# Fitting a helical minibinder to aspartyl-tRNA amidotransferase

A methionine lies among the lysines and arginines of a largely helical site on bacterial aspartyl-tRNA amidotransferase, offering a greasy foothold in charged surroundings. Our binder is a two-helix protein of 63 residues.

Target: MSLAENIEKDFKQAMRNKEDTKLSTLRMLKSALQNKSIELKRGTMEESDILAVIQKELKKRQDAILAFSSGGRQEMADKEKAEAAILAAYLPAGLGEAEIVKIVEEAIASQGNNFGLVMKEVMAQTRGRADGQLVQRLVKEKLGI

Starting binder: SVLEDLEFLEQKFKEYAEFLESKLRSGEITKESFEIKMKEYEKEFKEFYEEFLEELREELRRR

This is the structural model for those sequences.
């Protein structure tokens, strides 16, 4: 089942099960996909186009999480986190979390406890097979920050 | 129940329609974008609505 078909299936399921946050998040994603389709003169979107839209929408939520948290609006930040998790589930999971943890541990062993150097090494090794948000989270957890 | 499902569906349709209208009025989306989004959403609404109606018809036949 294609990525587009999975999104549509999950949207319909969210409507049937009255999953309000998932429904609204997927509605916004579908809207962003339509924007991209219009930009591409309403042709068939490739999977890479869909993934790029998902990543852009995820980044918006990540930025909002930071803004709300730093502004003391934790309830709003938590809402954005829930939306971010829904979007992240569609990104390629070419590497499982256990595999990414192993890569992170190896990068720490070779680069030391430097967040920037470890991130650079891990992103290079995972190239398109790991969610950058997940990598960042796991690196921070392993470095204790 | 099917009636609760229909109420939820109608509420969500109204909410998104109002959202799109707001975006059009503010200039955040073009009229072309608005029409495309509304047309697709109306199609989705009709599909869900027909599914819920068929469930209601089936429920009534059991009574």
């Amino acid at each position: 089942m294609s990525l587009a078909e999975n999104i549509e299936k999950d949207f319909k399921q969210a409507m049937r099960n009255k999953e309000d946050t998932k429904l609204s998040t997927l509605r916004m994603l579908k809207s962003a996909l339509q924007n991209k389709s219009i930009e591409l003169k309403r042709g068939t979107m490739e999977e890479s186009d869909i993934l790029a839209v998902i990543q852009k929408e995820l980044k918006k939520r990540q930025d909002a999480i930071l803004a709300f948290s730093s502004g003391g609006r934790q309830e709003m930040a938590d809402k954005e986190k829930a939306e971010a998790a829904i979007l992240a589930a569609y990104l390629p999971a070419g590497l499982g979390e256990a595999e990414i943890v192993k890569i992170v541990e190896e990068a720490i062993a070779s680069q030391g406890n430097n967040f920037g150097l470890v991130m650079k090494e891990v992103m290079a090794q995972t190239r398109g097979r790991a969610d950058g948000q997940l990598v960042q989270r796991l690196v921070k957890e392993k470095l204790g920050i | 129940s099917v009636l609760e499902d229909l109420e939820f569906l109608e509420q969500k349709f109204k909410e998104y329609a109002e959202f799109l209208e707001s975006k059009l009025r503010s200039g955040e989306i073009t009229k072309e974008s608005f029409e495309i989004k509304m047309k697709e959403y109306e199609k989705e609404f009709k599909e869900f609505y027909e599914e819920f109606l068929e469930e209601l018809r089936e429920e009534l036949r059991r009574r």

Every structure and outcome here is computed, with no experimental confirmation. Each mutant is built from and compared with the best design so far, the current lead. Substitutions always refer to the binder.

## Helix 1 and the methionine patch

Problem: True or false: Leu9Asn changes predicted binding very little.

Solution: False; predicted binding deteriorates sharply. Leu9 rests against target Met15, and the mutant has no reliable pose. Polar asparagine is probably a poor partner for methionine.

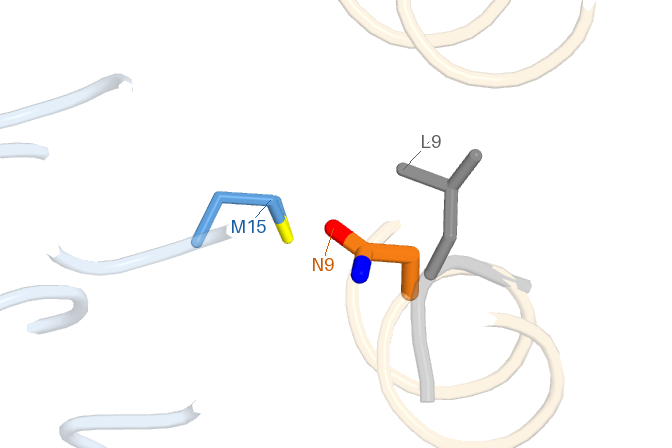
Leu9Asn overlaid on the earlier design's pose near target Met15, with the old side chain gray, the new one orange and target residues blue. In every panel, a dashed line is a polar contact in that particular model; only those that persist from model to model count as bonds in the text.

Problem: Does Phe8Val + Tyr16Asp weaken or strengthen predicted binding?

Solution: It weakens it greatly. Phe8 covers target Met15, Lys18 and Leu23, while Tyr16 lies against target Arg27 and Met28. With both rings gone, no convincing pose emerges, and either loss could be responsible.

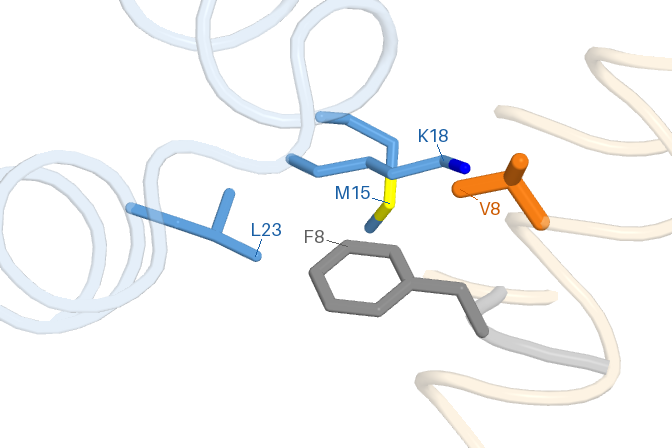
Phe8Val with target Met15, Lys18 and Leu23.

Problem: Does Glu4Ala disrupt the modelled association?

Solution: Yes, severely, leaving the pose uncertain. Glu4 only grazes target Lys18, so its contacts do not explain the loss.

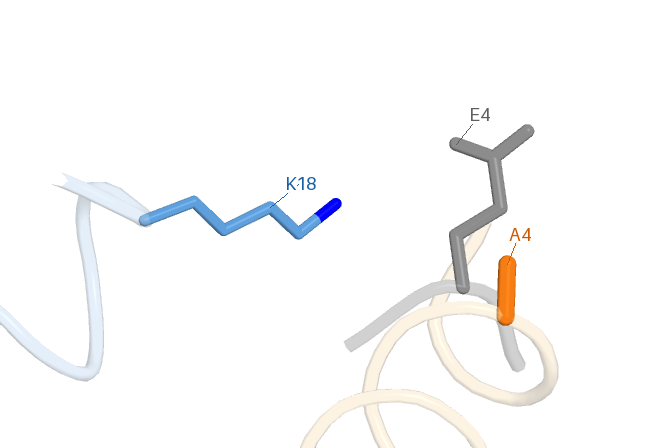
Glu4Ala overlaid on the earlier design's pose, beside target Lys18.

Problem: True or false: Tyr16Asp + Phe52Leu makes little difference to predicted binding.

Solution: False; predicted binding improves, and this becomes the current lead. Asp16 trades the tyrosine's packing for a salt bridge with target Arg27, while Leu52 largely withdraws from target Arg16. Neither substitution can claim the gain alone, but the tolerance of Asp16 here casts suspicion on Phe8Val in the earlier pair.

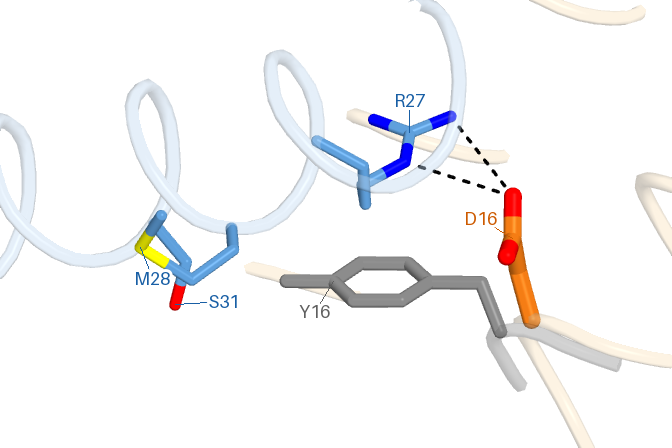
Tyr16Asp with target Arg27, Met28 and Ser31.

Problem: Does Phe8Tyr loosen or tighten the modelled binding?

Solution: It tightens it, and Tyr8 is carried forward. The ring keeps its contacts with target Met15, Lys18 and Leu23 and adds a hydrogen bond to target Asp20. Tyrosine seems well suited to this boundary between greasy and charged surface.

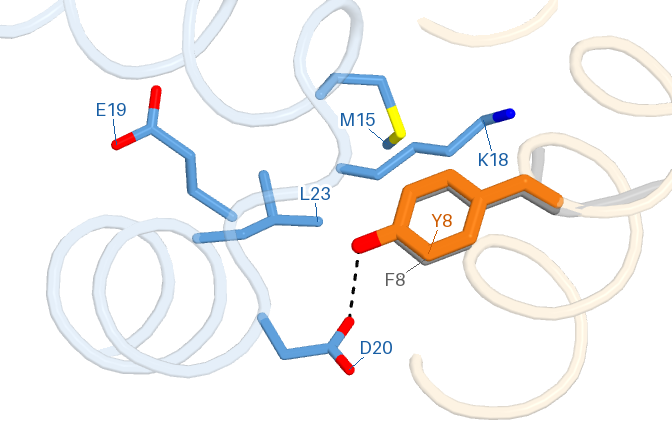
Phe8Tyr with target Met15, Lys18, Glu19, Asp20 and Leu23.

## The charged flanks of the interface

Problem: Does Ile36Leu + Glu51Tyr disrupt the predicted association?

Solution: Yes, badly. Leu36 sits more snugly against target Gln34 and Ile38, but Tyr51 replaces a salt bridge to target Arg16 with packing alone. Binder Glu55 also loses its bridge to that arginine. Lost charge pairing is a plausible cause, though the substitutions are not separated.

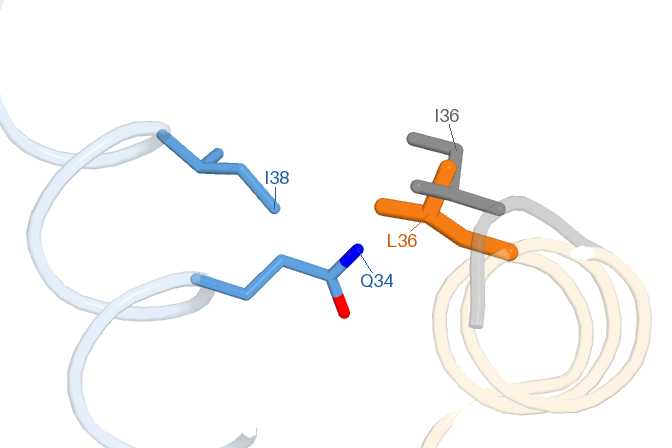
Ile36Leu with target Gln34 and Ile38.

Problem: True or false: Glu47His leaves predicted binding much as it is.

Solution: False; predicted binding falls steeply, and the model finds no dependable pose. Glu47 pairs with target Lys12, a salt bridge that mostly neutral histidine cannot supply.

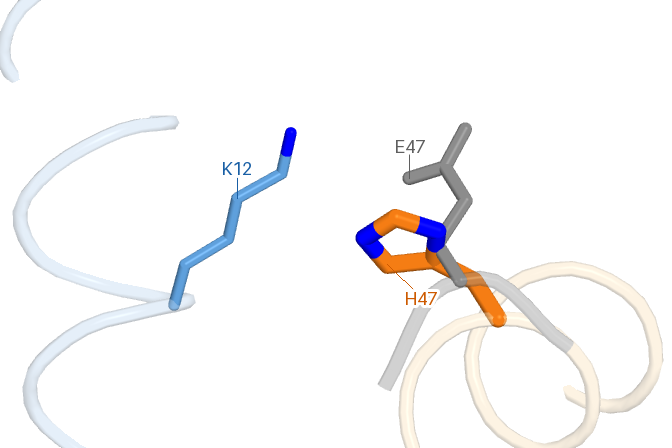
Glu47His with target Lys12.

Problem: Does Glu40Met + Phe48Met weaken or strengthen computed binding?

Solution: It weakens it considerably. Met40 leans on target Gln34 but gives up the hydrogen bond to it and a salt bridge to target Lys30. Met48 still reaches target Lys12 and Met15 but loses Arg16. Either the lost charge or the lost ring could matter.

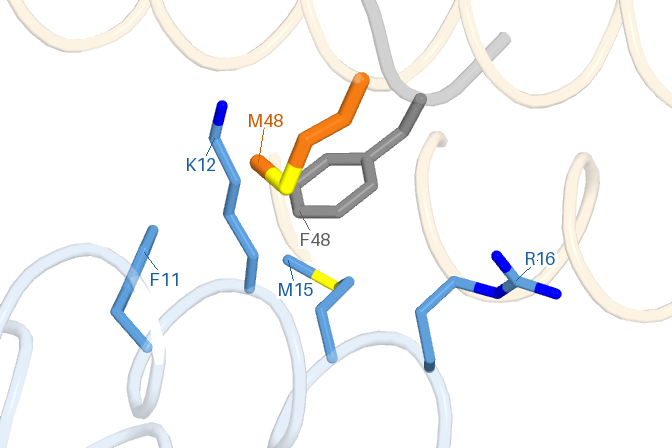
Phe48Met with target Phe11, Lys12, Met15 and Arg16.

Problem: Does Asp5Pro + Glu47Gln disrupt the modelled association?

Solution: Yes, heavily. The salt bridges from Asp5 to target Lys18 and from Glu47 to target Lys12 vanish, and neither replacement holds a lasting contact. Binder Glu51 picks up that Lys12, apparently without compensating. Proline may also unsettle helix 1.

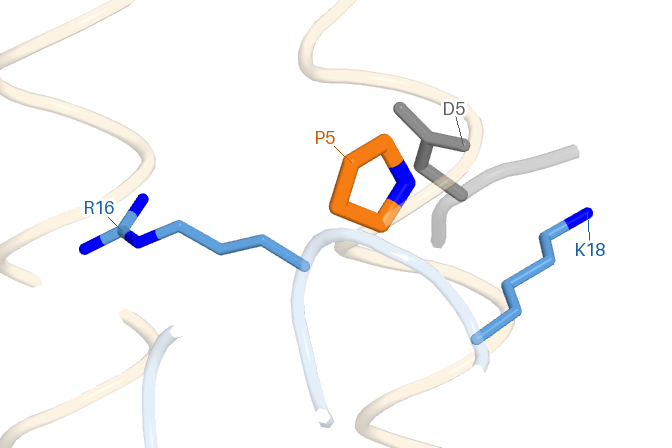
Asp5Pro with target Arg16 and Lys18.

Problem: True or false: Tyr41Gln + Glu44Tyr hardly alters predicted binding.

Solution: False; predicted binding is far poorer, with no trustworthy pose. Tyr41 lies against target Arg27, while Glu44 touches target Phe11 and bridges to Arg27 and Lys30. Removing a ring and a charge together may leave this basic patch poorly matched.

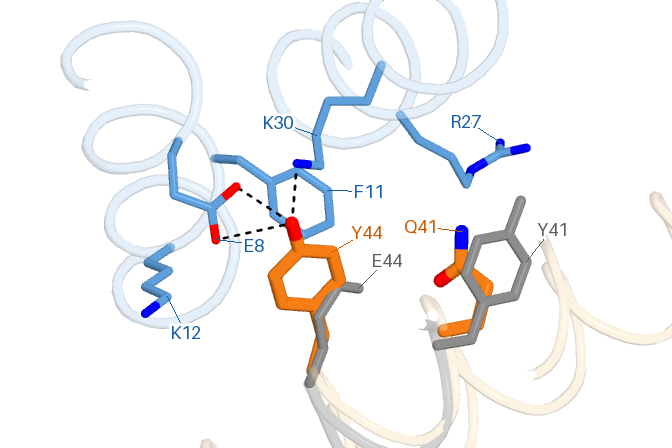
Tyr41Gln + Glu44Tyr with target Glu8, Phe11, Lys12, Arg27 and Lys30.

Problem: Does Lys12Arg lower or raise predicted affinity?

Solution: It lowers it substantially. Like the lysine, binder Arg12 contacts target Met15 and Leu23 and bridges to Asp20, and it adds a hydrogen bond to target Ser24. However, binder Lys37, Glu40 and Phe48 each lose a contact, suggesting that the larger side chain shifts the fit of helix 2.

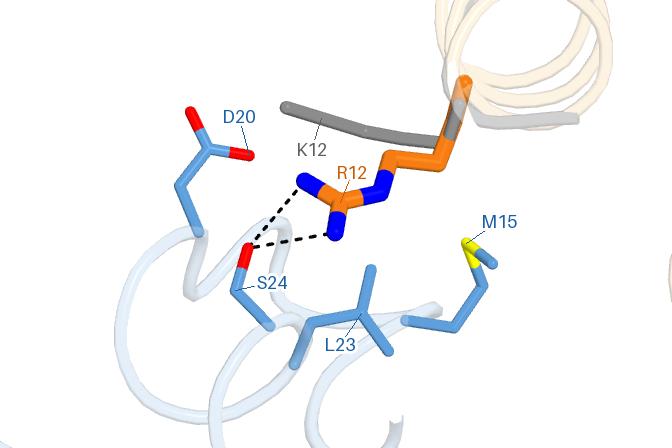
Lys12Arg with target Met15, Asp20, Leu23 and Ser24.

## Along the target helix from Leu23 to Ile38

Problem: Does Ile36Asn disrupt the computed association?

Solution: No, it is essentially unaffected, and the current lead stays. Ile36 only brushes target Gln34 and Ile38, and Asn36 only brushes Gln34. This peripheral position seems to contribute little.

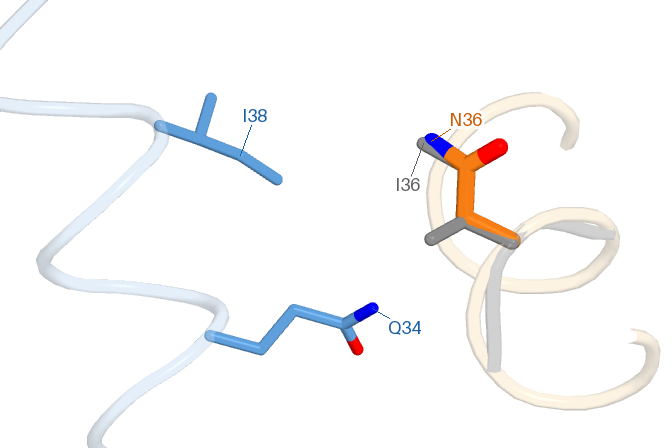
Ile36Asn with target Gln34 and Ile38.

Problem: True or false: Asp16Phe changes predicted binding very little.

Solution: False; predicted binding improves, and Phe16 joins the current lead. The salt bridge to target Arg27 gives way to a ring lying against that arginine and target Leu23. Covering nonpolar surface appears to be worth more here than pairing charges.

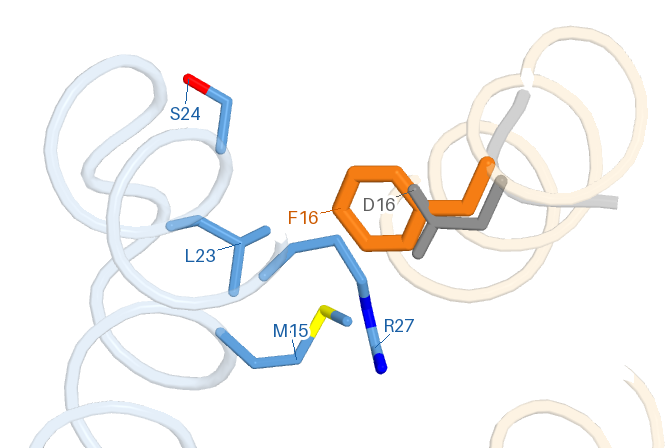
Asp16Phe with target Met15, Leu23, Ser24 and Arg27.

Problem: Does Glu7Ala weaken or strengthen modelled binding?

Solution: Neither; it holds about steady, and the substitution is not kept. Neither side chain makes a persistent contact with the target.

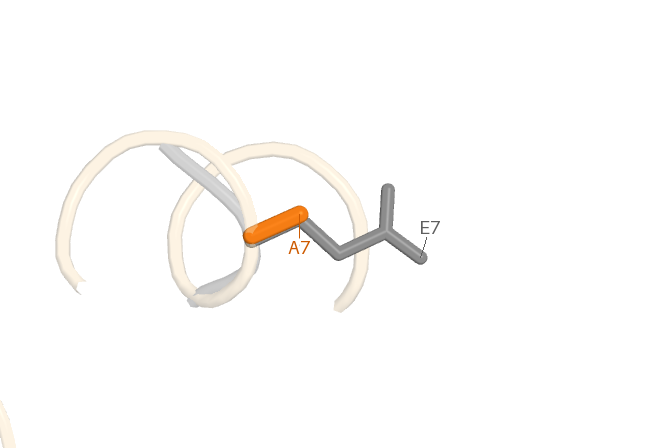
Glu7Ala, with no target residue close enough to be drawn.

Problem: Does Ser33Gln + Lys37Arg disrupt the predicted association?

Solution: No, it promotes it, and both substitutions are kept. The longer Gln33 reaches target Ile38. Arg37 retains hydrogen bonds to target Ser31 and Asn35, drops the one to the Ser31 backbone, and settles against Gln34. Binder Phe16 and Phe19 gain packing while Tyr8 loses some, so the benefit may reflect a wider adjustment by the pair.

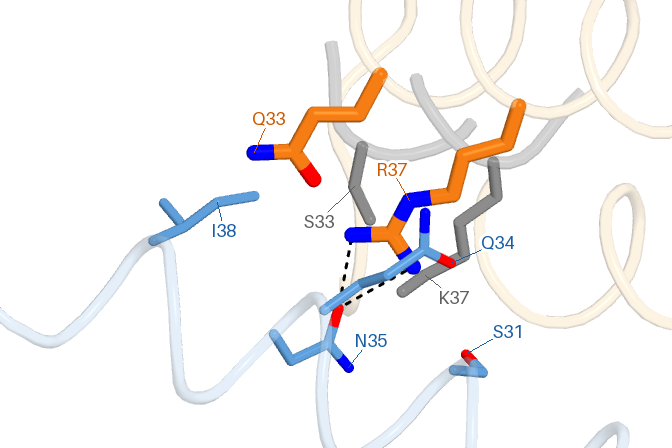
Ser33Gln + Lys37Arg with target Ser31, Gln34, Asn35 and Ile38.

Problem: True or false: Glu7Ala + Glu44Asp has little effect on predicted binding.

Solution: True, so the current lead stands. Ala7 again has no lasting contact. The shorter Asp44 loses the bridge to target Lys30 and remains near the like-charged target Glu8. A regained bridge from binder Glu47 to target Lys12 may offset the loss.

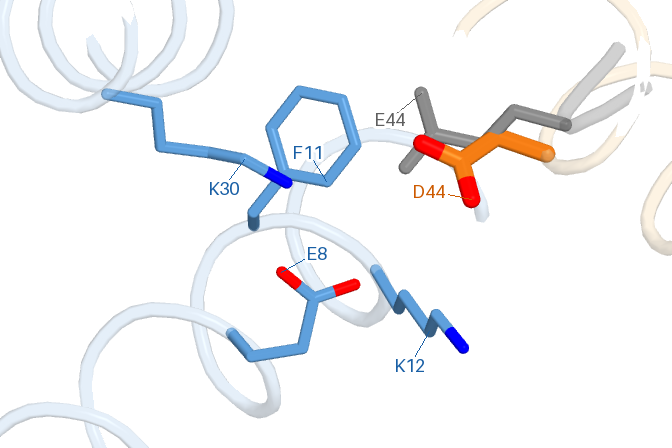
Glu44Asp with target Glu8, Phe11, Lys12 and Lys30.

Problem: Does Arg37Leu weaken or strengthen predicted binding?

Solution: It weakens it greatly. Leucine fits against target Ser31 and Gln34 but cannot replace the hydrogen bonds to Ser31 and Asn35. Binder Glu28 also loses its bond to Asn35. This polar stretch seems to need a hydrogen-bonding partner.

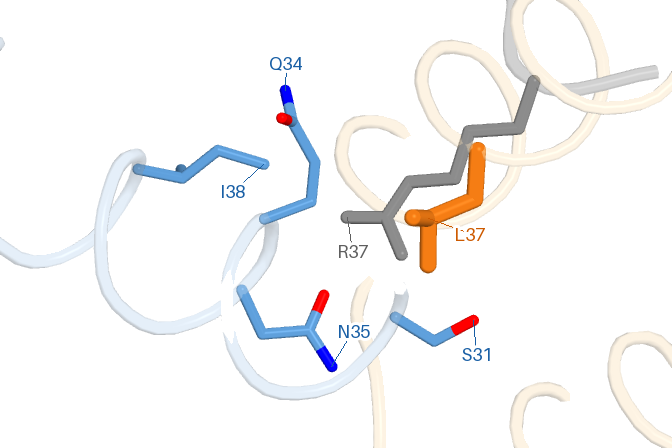
Arg37Leu with target Ser31, Gln34, Asn35 and Ile38.

## What this target wants

The best design overall carries Phe8Tyr + Tyr16Phe + Ser33Gln + Lys37Arg + Phe52Leu. It has a confidently modelled interface and is predicted to bind far better than the start.

Final binder: SVLEDLEYLEQKFKEFAEFLESKLRSGEITKEQFEIRMKEYEKEFKEFYEELLEELREELRRR

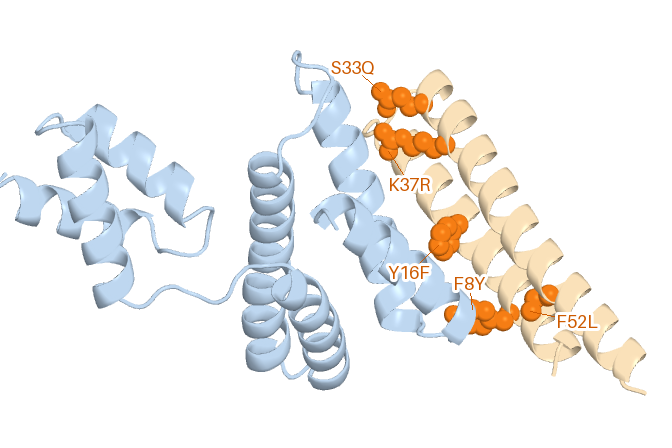
The whole final complex, with the target pale blue, the binder pale orange and side chains that differ from the start as orange spheres.

The predictions favor a nonpolar center, with binder Leu9, Phe45 and Phe48 against target Met15, and binder Phe16 and Phe19 spanning target Phe11, Leu23, Arg27 and Met28. Beside it, they favor tyrosine at binder position 8 and lysine at 12, both engaging target Asp20. Position 37 appears to need a long hydrogen-bond donor for target Ser31 and Asn35, with arginine there and glutamine at 33 the best combination tried.

Around the rim, the predictions favor keeping acids facing the target's lysines and arginines. The evidence is direct for binder Glu47 and, less explicably, Glu4, while for positions 5, 40, 44 and 51 it comes only from paired substitutions. Positions 7 and 36 look tolerant. The modelled results argue against asparagine at 9, arginine at 12, leucine at 37, and trading the rim's salt bridges for neutral side chains.